The binder, a nanobody, covers a surface of GpW protein from Gammaproteobacteria where a helix lies beside a β-strand. The patch offers hydrophobic side chains, polar and charged groups, and strand backbone available for hydrogen bonding.

Target sequence: MPIYSTDDNLAIVQQAITDLVQGKRKVRVEYTNPQGGRTAMQYTEVSLAELRALERQMISDLKVVPLMQSVDVEVIF

Starting nanobody: QVQLVESGGGLVQPGGSLRLSCAASGFTFSDYRMTWVRQAPGKGPEWIAVIAPGGSKLRTDSTKGRFTISRDNAKNTLYLQMTSLKPEDTALYYCAKPETKYYPGSYGYRGPGTQVTVSS

Computed backbone of the complex, before any changes:
């Protein structure tokens, strides 16, 4: 079951990163998907690289809209 | 104005169960992630769980899976189902709302809390 790029899931990923950086030993996450399925993950401090990659992917995916393509062109300038 | 009112606390024996409720008003509840926090006497606050508008959840390991956060957006209500309660769960439990709805920020709004006491 994939982890979908949604505002909900991005916020949860960001919260997980924050908690682990602040010293929580482990966090448990349930992601939802638009069709009603759920993906459960358990993260520890060694998961931080994976979580930051997931965060980056979700930010990128959420910016992919017709208007976002115009913004990407502006950034290249 | 934002109001959060918790209920469902009380005195319970070890091994018991409680369901806490947080009634929300003064904002569009379904737009915001919400959290449960507990504070035992003489201790700092401890967040327990977060639930996003669409149901994605994150919880701390400290409760060992005994507590489940949920929400009913149609009733503007947040829940915490507590099972297998232990004396160390004794605390004031309150819900909290962040100031912004899109990214993590300070949780500037909280209710007065509901007391949970686990004792023989």
């Amino acid at each position: 079951m994939p982890i979908y790029s949604t505002d909900d899931n991005l916020a949860i990923v960001q919260q997980a990163i924050t908690d682990l950086v602040q010293g929580k030993r482990k966090v448990r996450v349930e992601y939802t998907n638009p069709q009603g399925g759920r993906t459960a993950m358990q993260y520890t401090e060694v998961s931080l690289a994976e979580l930051r990659a997931l965060e980056r992917q979700m930010i990128s995916d959420l910016k992919v809209v017709p208007l976002m393509q115009s913004v990407d062109v502006e950034v290249i300038f | 104005q934002v109001q959060l009112v918790e209920s469902g606390g009380g005195l319970v024996q070890p091994g018991g169960s409680l369901r806490l409720s947080c009634a929300a008003s003064g904002f569009t509840f379904s737009d915001y992630r919400m959290t449960w926090v507990r504070q035992a006497p003489g201790k700092g606050p401890e967040w327990i769980a977060v639930i996003a508008p669409g149901g994605s959840k994150l919880r701390t390991d400290s409760t060992k899976g005994r507590f489940t956060i949920s929400r009913d957006n149609a009733k503007n209500t947040l829940y915490l189902q507590m099972t297998s309660l232990k004396p160390e769960d004794t605390a004031l439990y309150y819900c909290a709302k962040p100031e912004t709805k899109y990214y993590p920020g300070s949780y500037g709004y909280r209710g007065p809390g509901t007391q949970v006491t686990v004792s023989s």

Numbering runs sequentially along each chain, without an antibody scheme. At the start, the binder's CDR2 loop meets the target's helix from D8 to A16 and its strand from V27 to T32, with further contacts from the framework and CDR3. All structures here are computed, and each mutation's effect is inferred from a predicted interface rather than measured. Every mutant is made from, and compared with, the best design so far, called the incumbent.

What happens when L58E puts a glutamate in the binder's CDR2?

Result: The mutant is predicted to bind far worse. L58 rests against target I12, Q15, A16, V27 and V29, spanning helix and strand, whereas the glutamate version has no reliable placement. Stripping water from a charge to bury it in this largely hydrophobic patch probably costs too much.

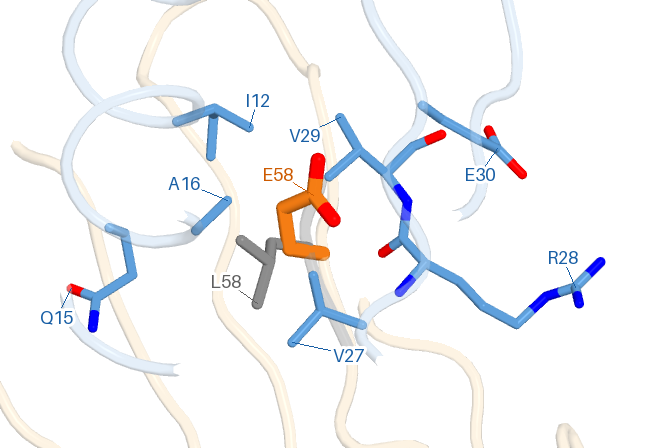
L58E near target I12, A16, V27 and V29, with the old side chain gray, the new one orange and target residues blue. Here and below, any dashes link polar atoms that lie close in one sampled model; the text goes by what most predictions agree on, which may be fewer bonds.

How does S56L, exchanging a small polar CDR2 residue for a hydrophobic one, fare?

Result: It ranks far worse. Binder S56 hydrogen-bonds to target N9 and T32, including the T32 backbone. Leucine yields no trustworthy complex, plausibly because it adds bulk and lacks the hydroxyl.

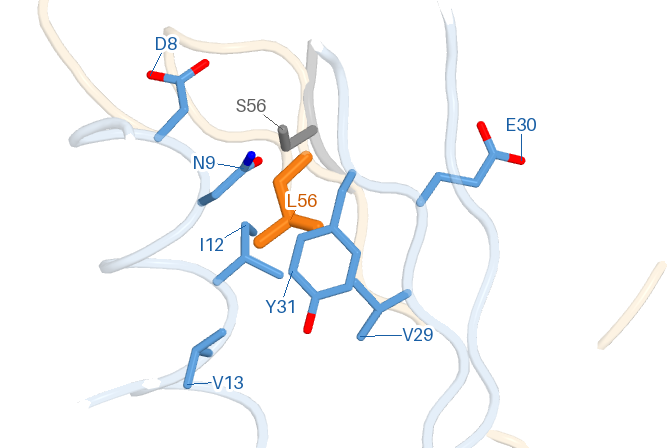
S56L beside target D8, N9 and I12.

What does P53Y, an aromatic ring in place of CDR2's proline, do?

Result: It is predicted to impair binding severely. Binder P53 only grazes target D8, so lost contacts hardly explain why the mutant cannot be placed with confidence. Proline restricts the backbone and may help shape the loop.

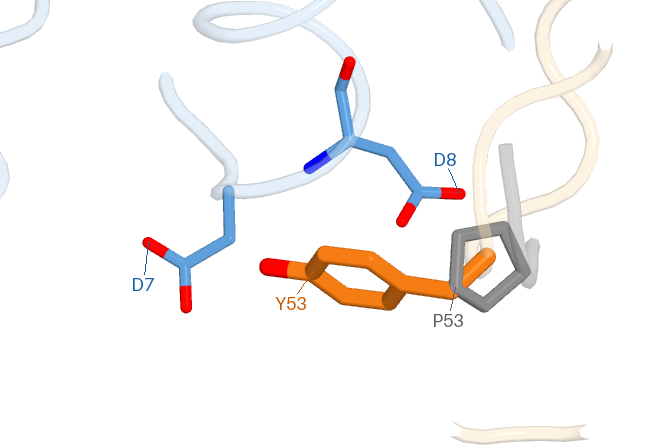
P53Y near target D7 and D8.

In CDR3, what follows when Y103D trades tyrosine for aspartate?

Result: The mutant is predicted to bind better and becomes the incumbent. Y103 lies against target Q14, while D103 has no consistent partner on the target. Elsewhere, binder R33 now touches target A11 and hydrogen-bonds to its backbone, and binder V50 meets target Q15. Removing the ring may let the nanobody settle more closely against the helix.

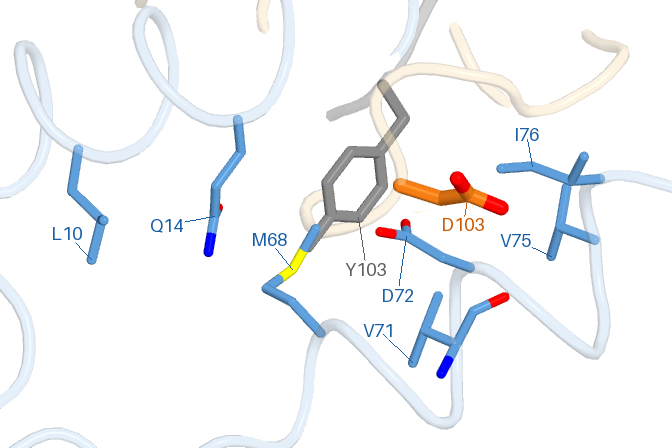
Y103D with target L10 and Q14.

With D103 carried forward, how does S56Y in CDR2 compare?

Result: It comes out far behind in the prediction. In the incumbent, S56 hydrogen-bonds to target D8, N9 and T32 and nestles against D8 and I12. Tyrosine gives no dependable binding mode. It keeps a hydroxyl, but on a ring probably too large for this space.

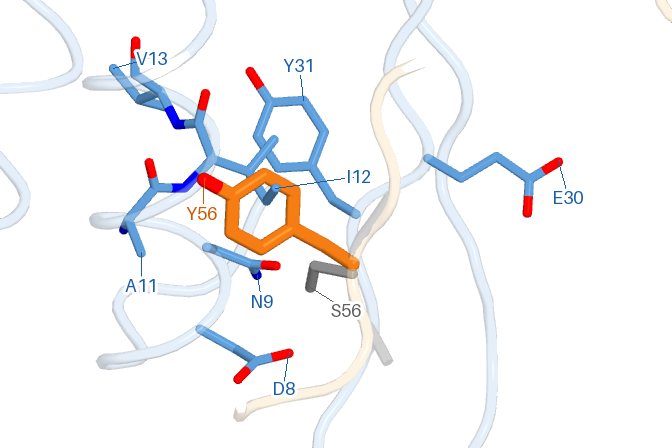
S56Y among target D8, N9, I12 and Y31.

What is the effect of giving a CDR2 glycine a small side chain through G54S?

Result: The mutation is predicted to be highly damaging. The backbone of binder G54 hydrogen-bonds to target D8, and with serine the nanobody's position becomes uncertain. That bond does not explain the loss, since serine has the same backbone groups.

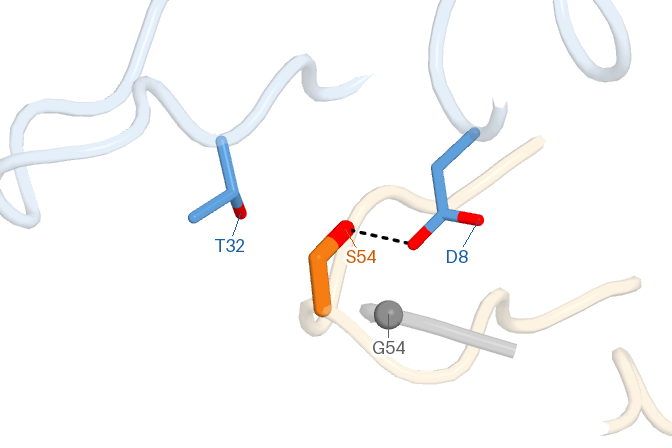
G54S near target D8 and T32.

Where does S56H, bringing an imidazole ring into CDR2, leave the design?

Result: Binding is predicted to be much worse. Serine's hydrogen bonds to target D8, N9 and T32 give way to a poorly defined complex. Histidine can donate and accept such bonds, but its ring probably cannot fit where the hydroxyl does.

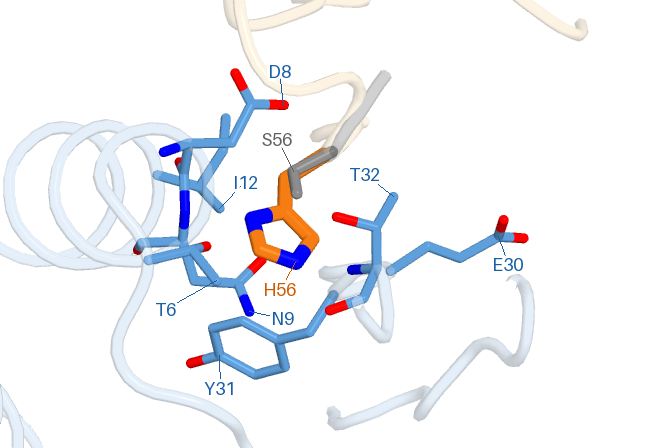
S56H beside target D8, N9, I12 and T32.

How does G105D, adding an acidic side chain to CDR3, turn out?

Result: This mutant ranks far worse. Binder G105 only brushes target T18, and the mutant has no convincing arrangement on the target, so the contacts say little. Aspartate might crowd the helix or disturb a loop shape that glycine allows.

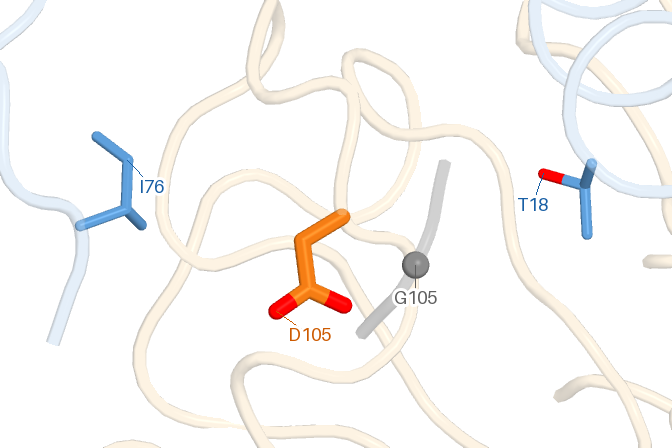
G105D near target T18 and I76.

What happens when G54K places a long, positively charged side chain in CDR2?

Result: It is predicted to improve binding, and K54 joins D103 in the incumbent. Lysine keeps the backbone hydrogen bond to target D8 and now also leans against that residue. Binder W47 gains a backbone hydrogen bond to target K24 while losing its packing with target D19. Since serine fared badly here, the benefit may come from lysine's length or its charge near the acidic D8, although no salt bridge appears.

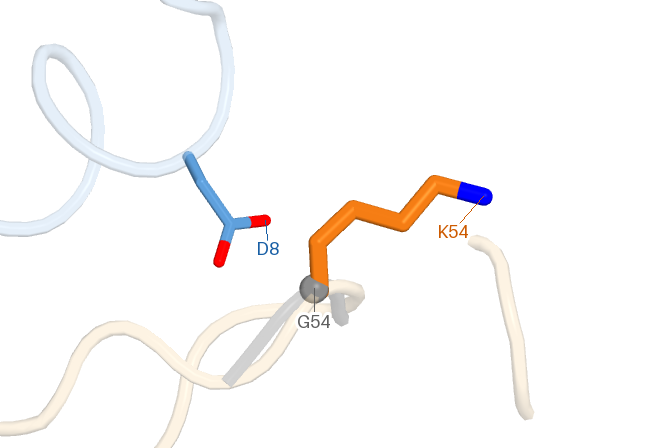
G54K next to target D8.

Now that binder K54 sits next door, how does P53Y fare?

Result: It again comes out far behind in the prediction. Proline's contact with target D8 is still marginal, and tyrosine again leaves the complex unresolved. The same outcome in two backgrounds is consistent with a role for proline in loop shape.

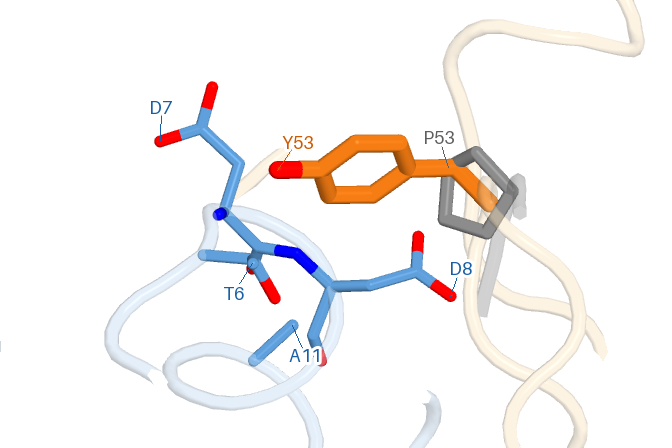
P53Y near target T6, D7, D8 and A11.

What does R59P, replacing a CDR2 arginine with proline, do?

Result: The mutation is predicted to be severely damaging. Binder R59 lies against target R28 and pairs with it backbone to backbone, while the mutant finds no credible position. Proline lacks an amide hydrogen and constrains the chain, so it probably disrupts this strand pairing.

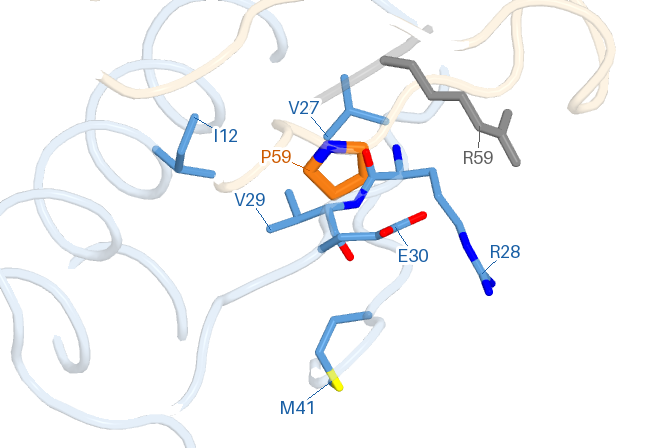
R59P beside target V27, R28, V29 and E30.

How does the smaller, more polar side chain of L58T compare in CDR2?

Result: It ranks far worse. Leucine reaches target I12, Q15, A16, V27 and V29, but threonine gives no secure placement. Even an uncharged replacement does poorly, suggesting that this patch needs filling with a sizeable hydrophobic group.

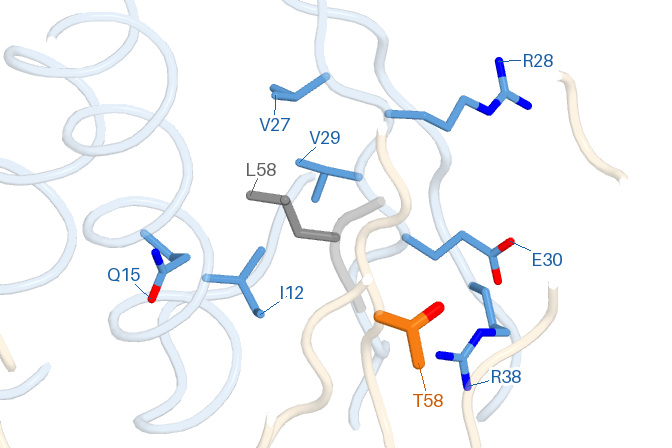
L58T facing target I12, Q15, V27 and V29.

What follows when K57R swaps one positive CDR2 residue for another?

Result: The mutant comes out ahead in the prediction, and R57 is carried forward with K54 and D103. Both lysine and arginine pair with the backbone of target E30 and sit near the like charge of target R38. Arginine adds packing and a salt bridge with E30, probably because its broad guanidinium group reaches the carboxylate more readily.

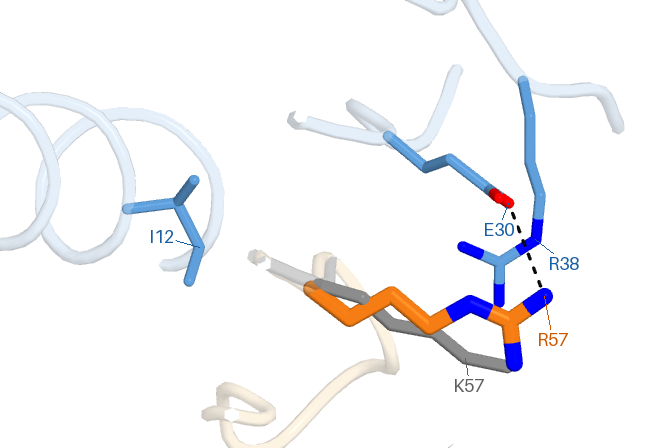
K57R with target I12, E30 and R38.

Beside the new arginine, what is the effect of S56Q and its flexible amide?

Result: It is predicted to impair binding greatly. Binder S56 still bonds to target D8, N9 and T32, whereas the glutamine mutant has no clear seat on the target. The amide likely extends too far to reproduce those bonds.

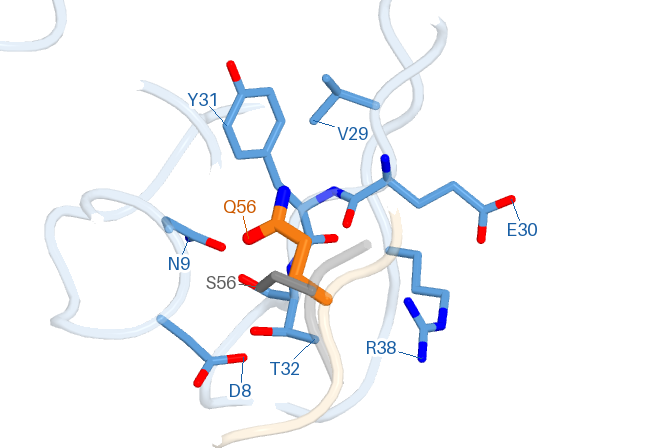
S56Q among target D8, N9, T32 and R38.

How does the shorter amide of S56N turn out?

Result: This mutant is also predicted to bind far worse. No reliable interface replaces serine's network with target D8, N9 and T32. Even a modestly larger polar group seems to have the wrong size or geometry.

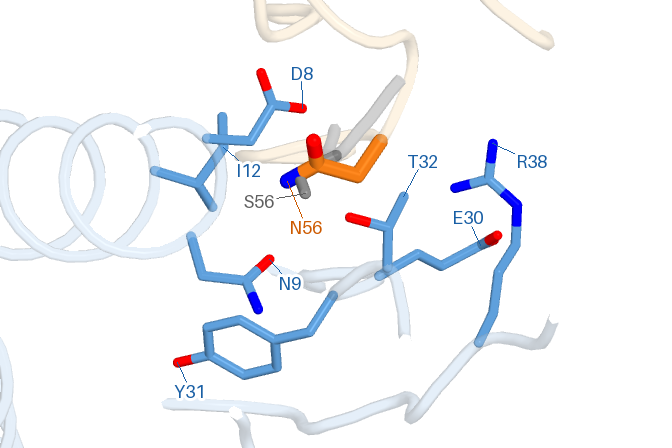
S56N near target D8, N9, I12 and T32.

What happens when R59Q removes a positive charge from CDR2?

Result: The mutation is predicted to be tolerated, ranking about level, and the incumbent keeps R59. Glutamine retains the backbone hydrogen bond with target R28. It loses arginine's packing against R28 and salt bridge with target E30, but also escapes the like charge of R28. These effects may cancel, and the contrast with proline suggests that the backbone matters most here.

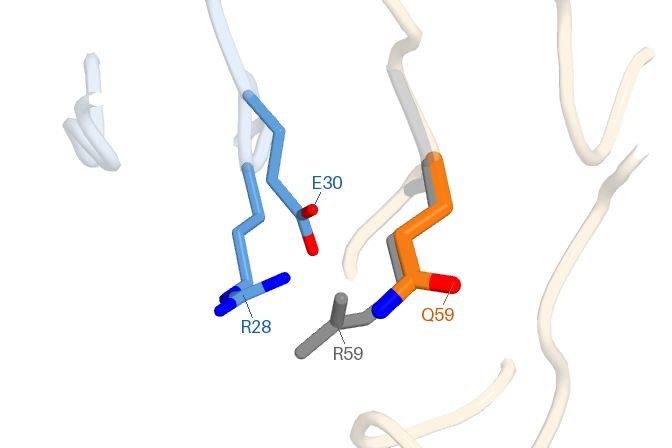
R59Q with target R28 and E30.

What does P53L, a branched hydrophobic residue in place of CDR2's proline, do?

Result: It ranks far worse. Binder P53 scarcely meets target D8, yet leucine leaves the binding mode in doubt. The contacts do not explain this, but as with tyrosine, lost backbone restraint or added bulk may be responsible.

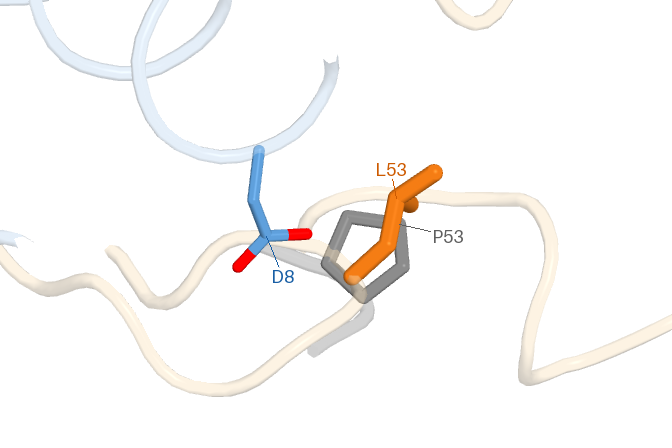
P53L near target D8.

The best design overall carries Y103D, G54K and K57R. It is predicted to bind far better than the starting nanobody, and its interface is modelled with confidence.

Final nanobody: QVQLVESGGGLVQPGGSLRLSCAASGFTFSDYRMTWVRQAPGKGPEWIAVIAPKGSRLRTDSTKGRFTISRDNAKNTLYLQMTSLKPEDTALYYCAKPETKYDPGSYGYRGPGTQVTVSS

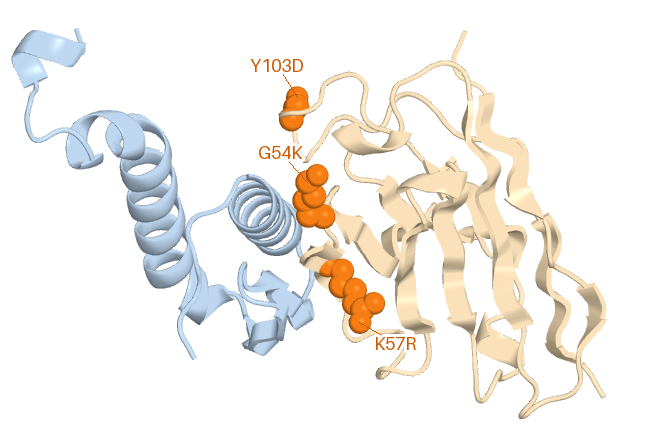
The whole final complex, with the target pale blue, the binder pale orange and the side chains from G54K, K57R and Y103D as orange spheres.

The predictions favor a binder whose CDR2 pairs with the target's strand while also gripping its helix. Binder position 58 wants a hydrophobic side chain such as leucine against target I12, A16, V27 and V29. Position 56 wants serine, whose small size and hydroxyl suit target D8, N9 and T32. Binder positions 57 and 59 need backbones able to pair with target E30 and R28. Arginine is preferred to lysine at 57, where it forms a salt bridge with E30, and either arginine or glutamine serves at 59.

Near target D8, the predictions favor proline at binder position 53 and lysine at 54. In CDR3 they prefer aspartate to tyrosine at 103 and retain glycine at 105, with binder P104 resting on target Q14, Q15 and T18. They disfavor glutamate or threonine at 58, every larger residue tried at 56, proline at 59, tyrosine or leucine at 53, serine at 54 and aspartate at 105.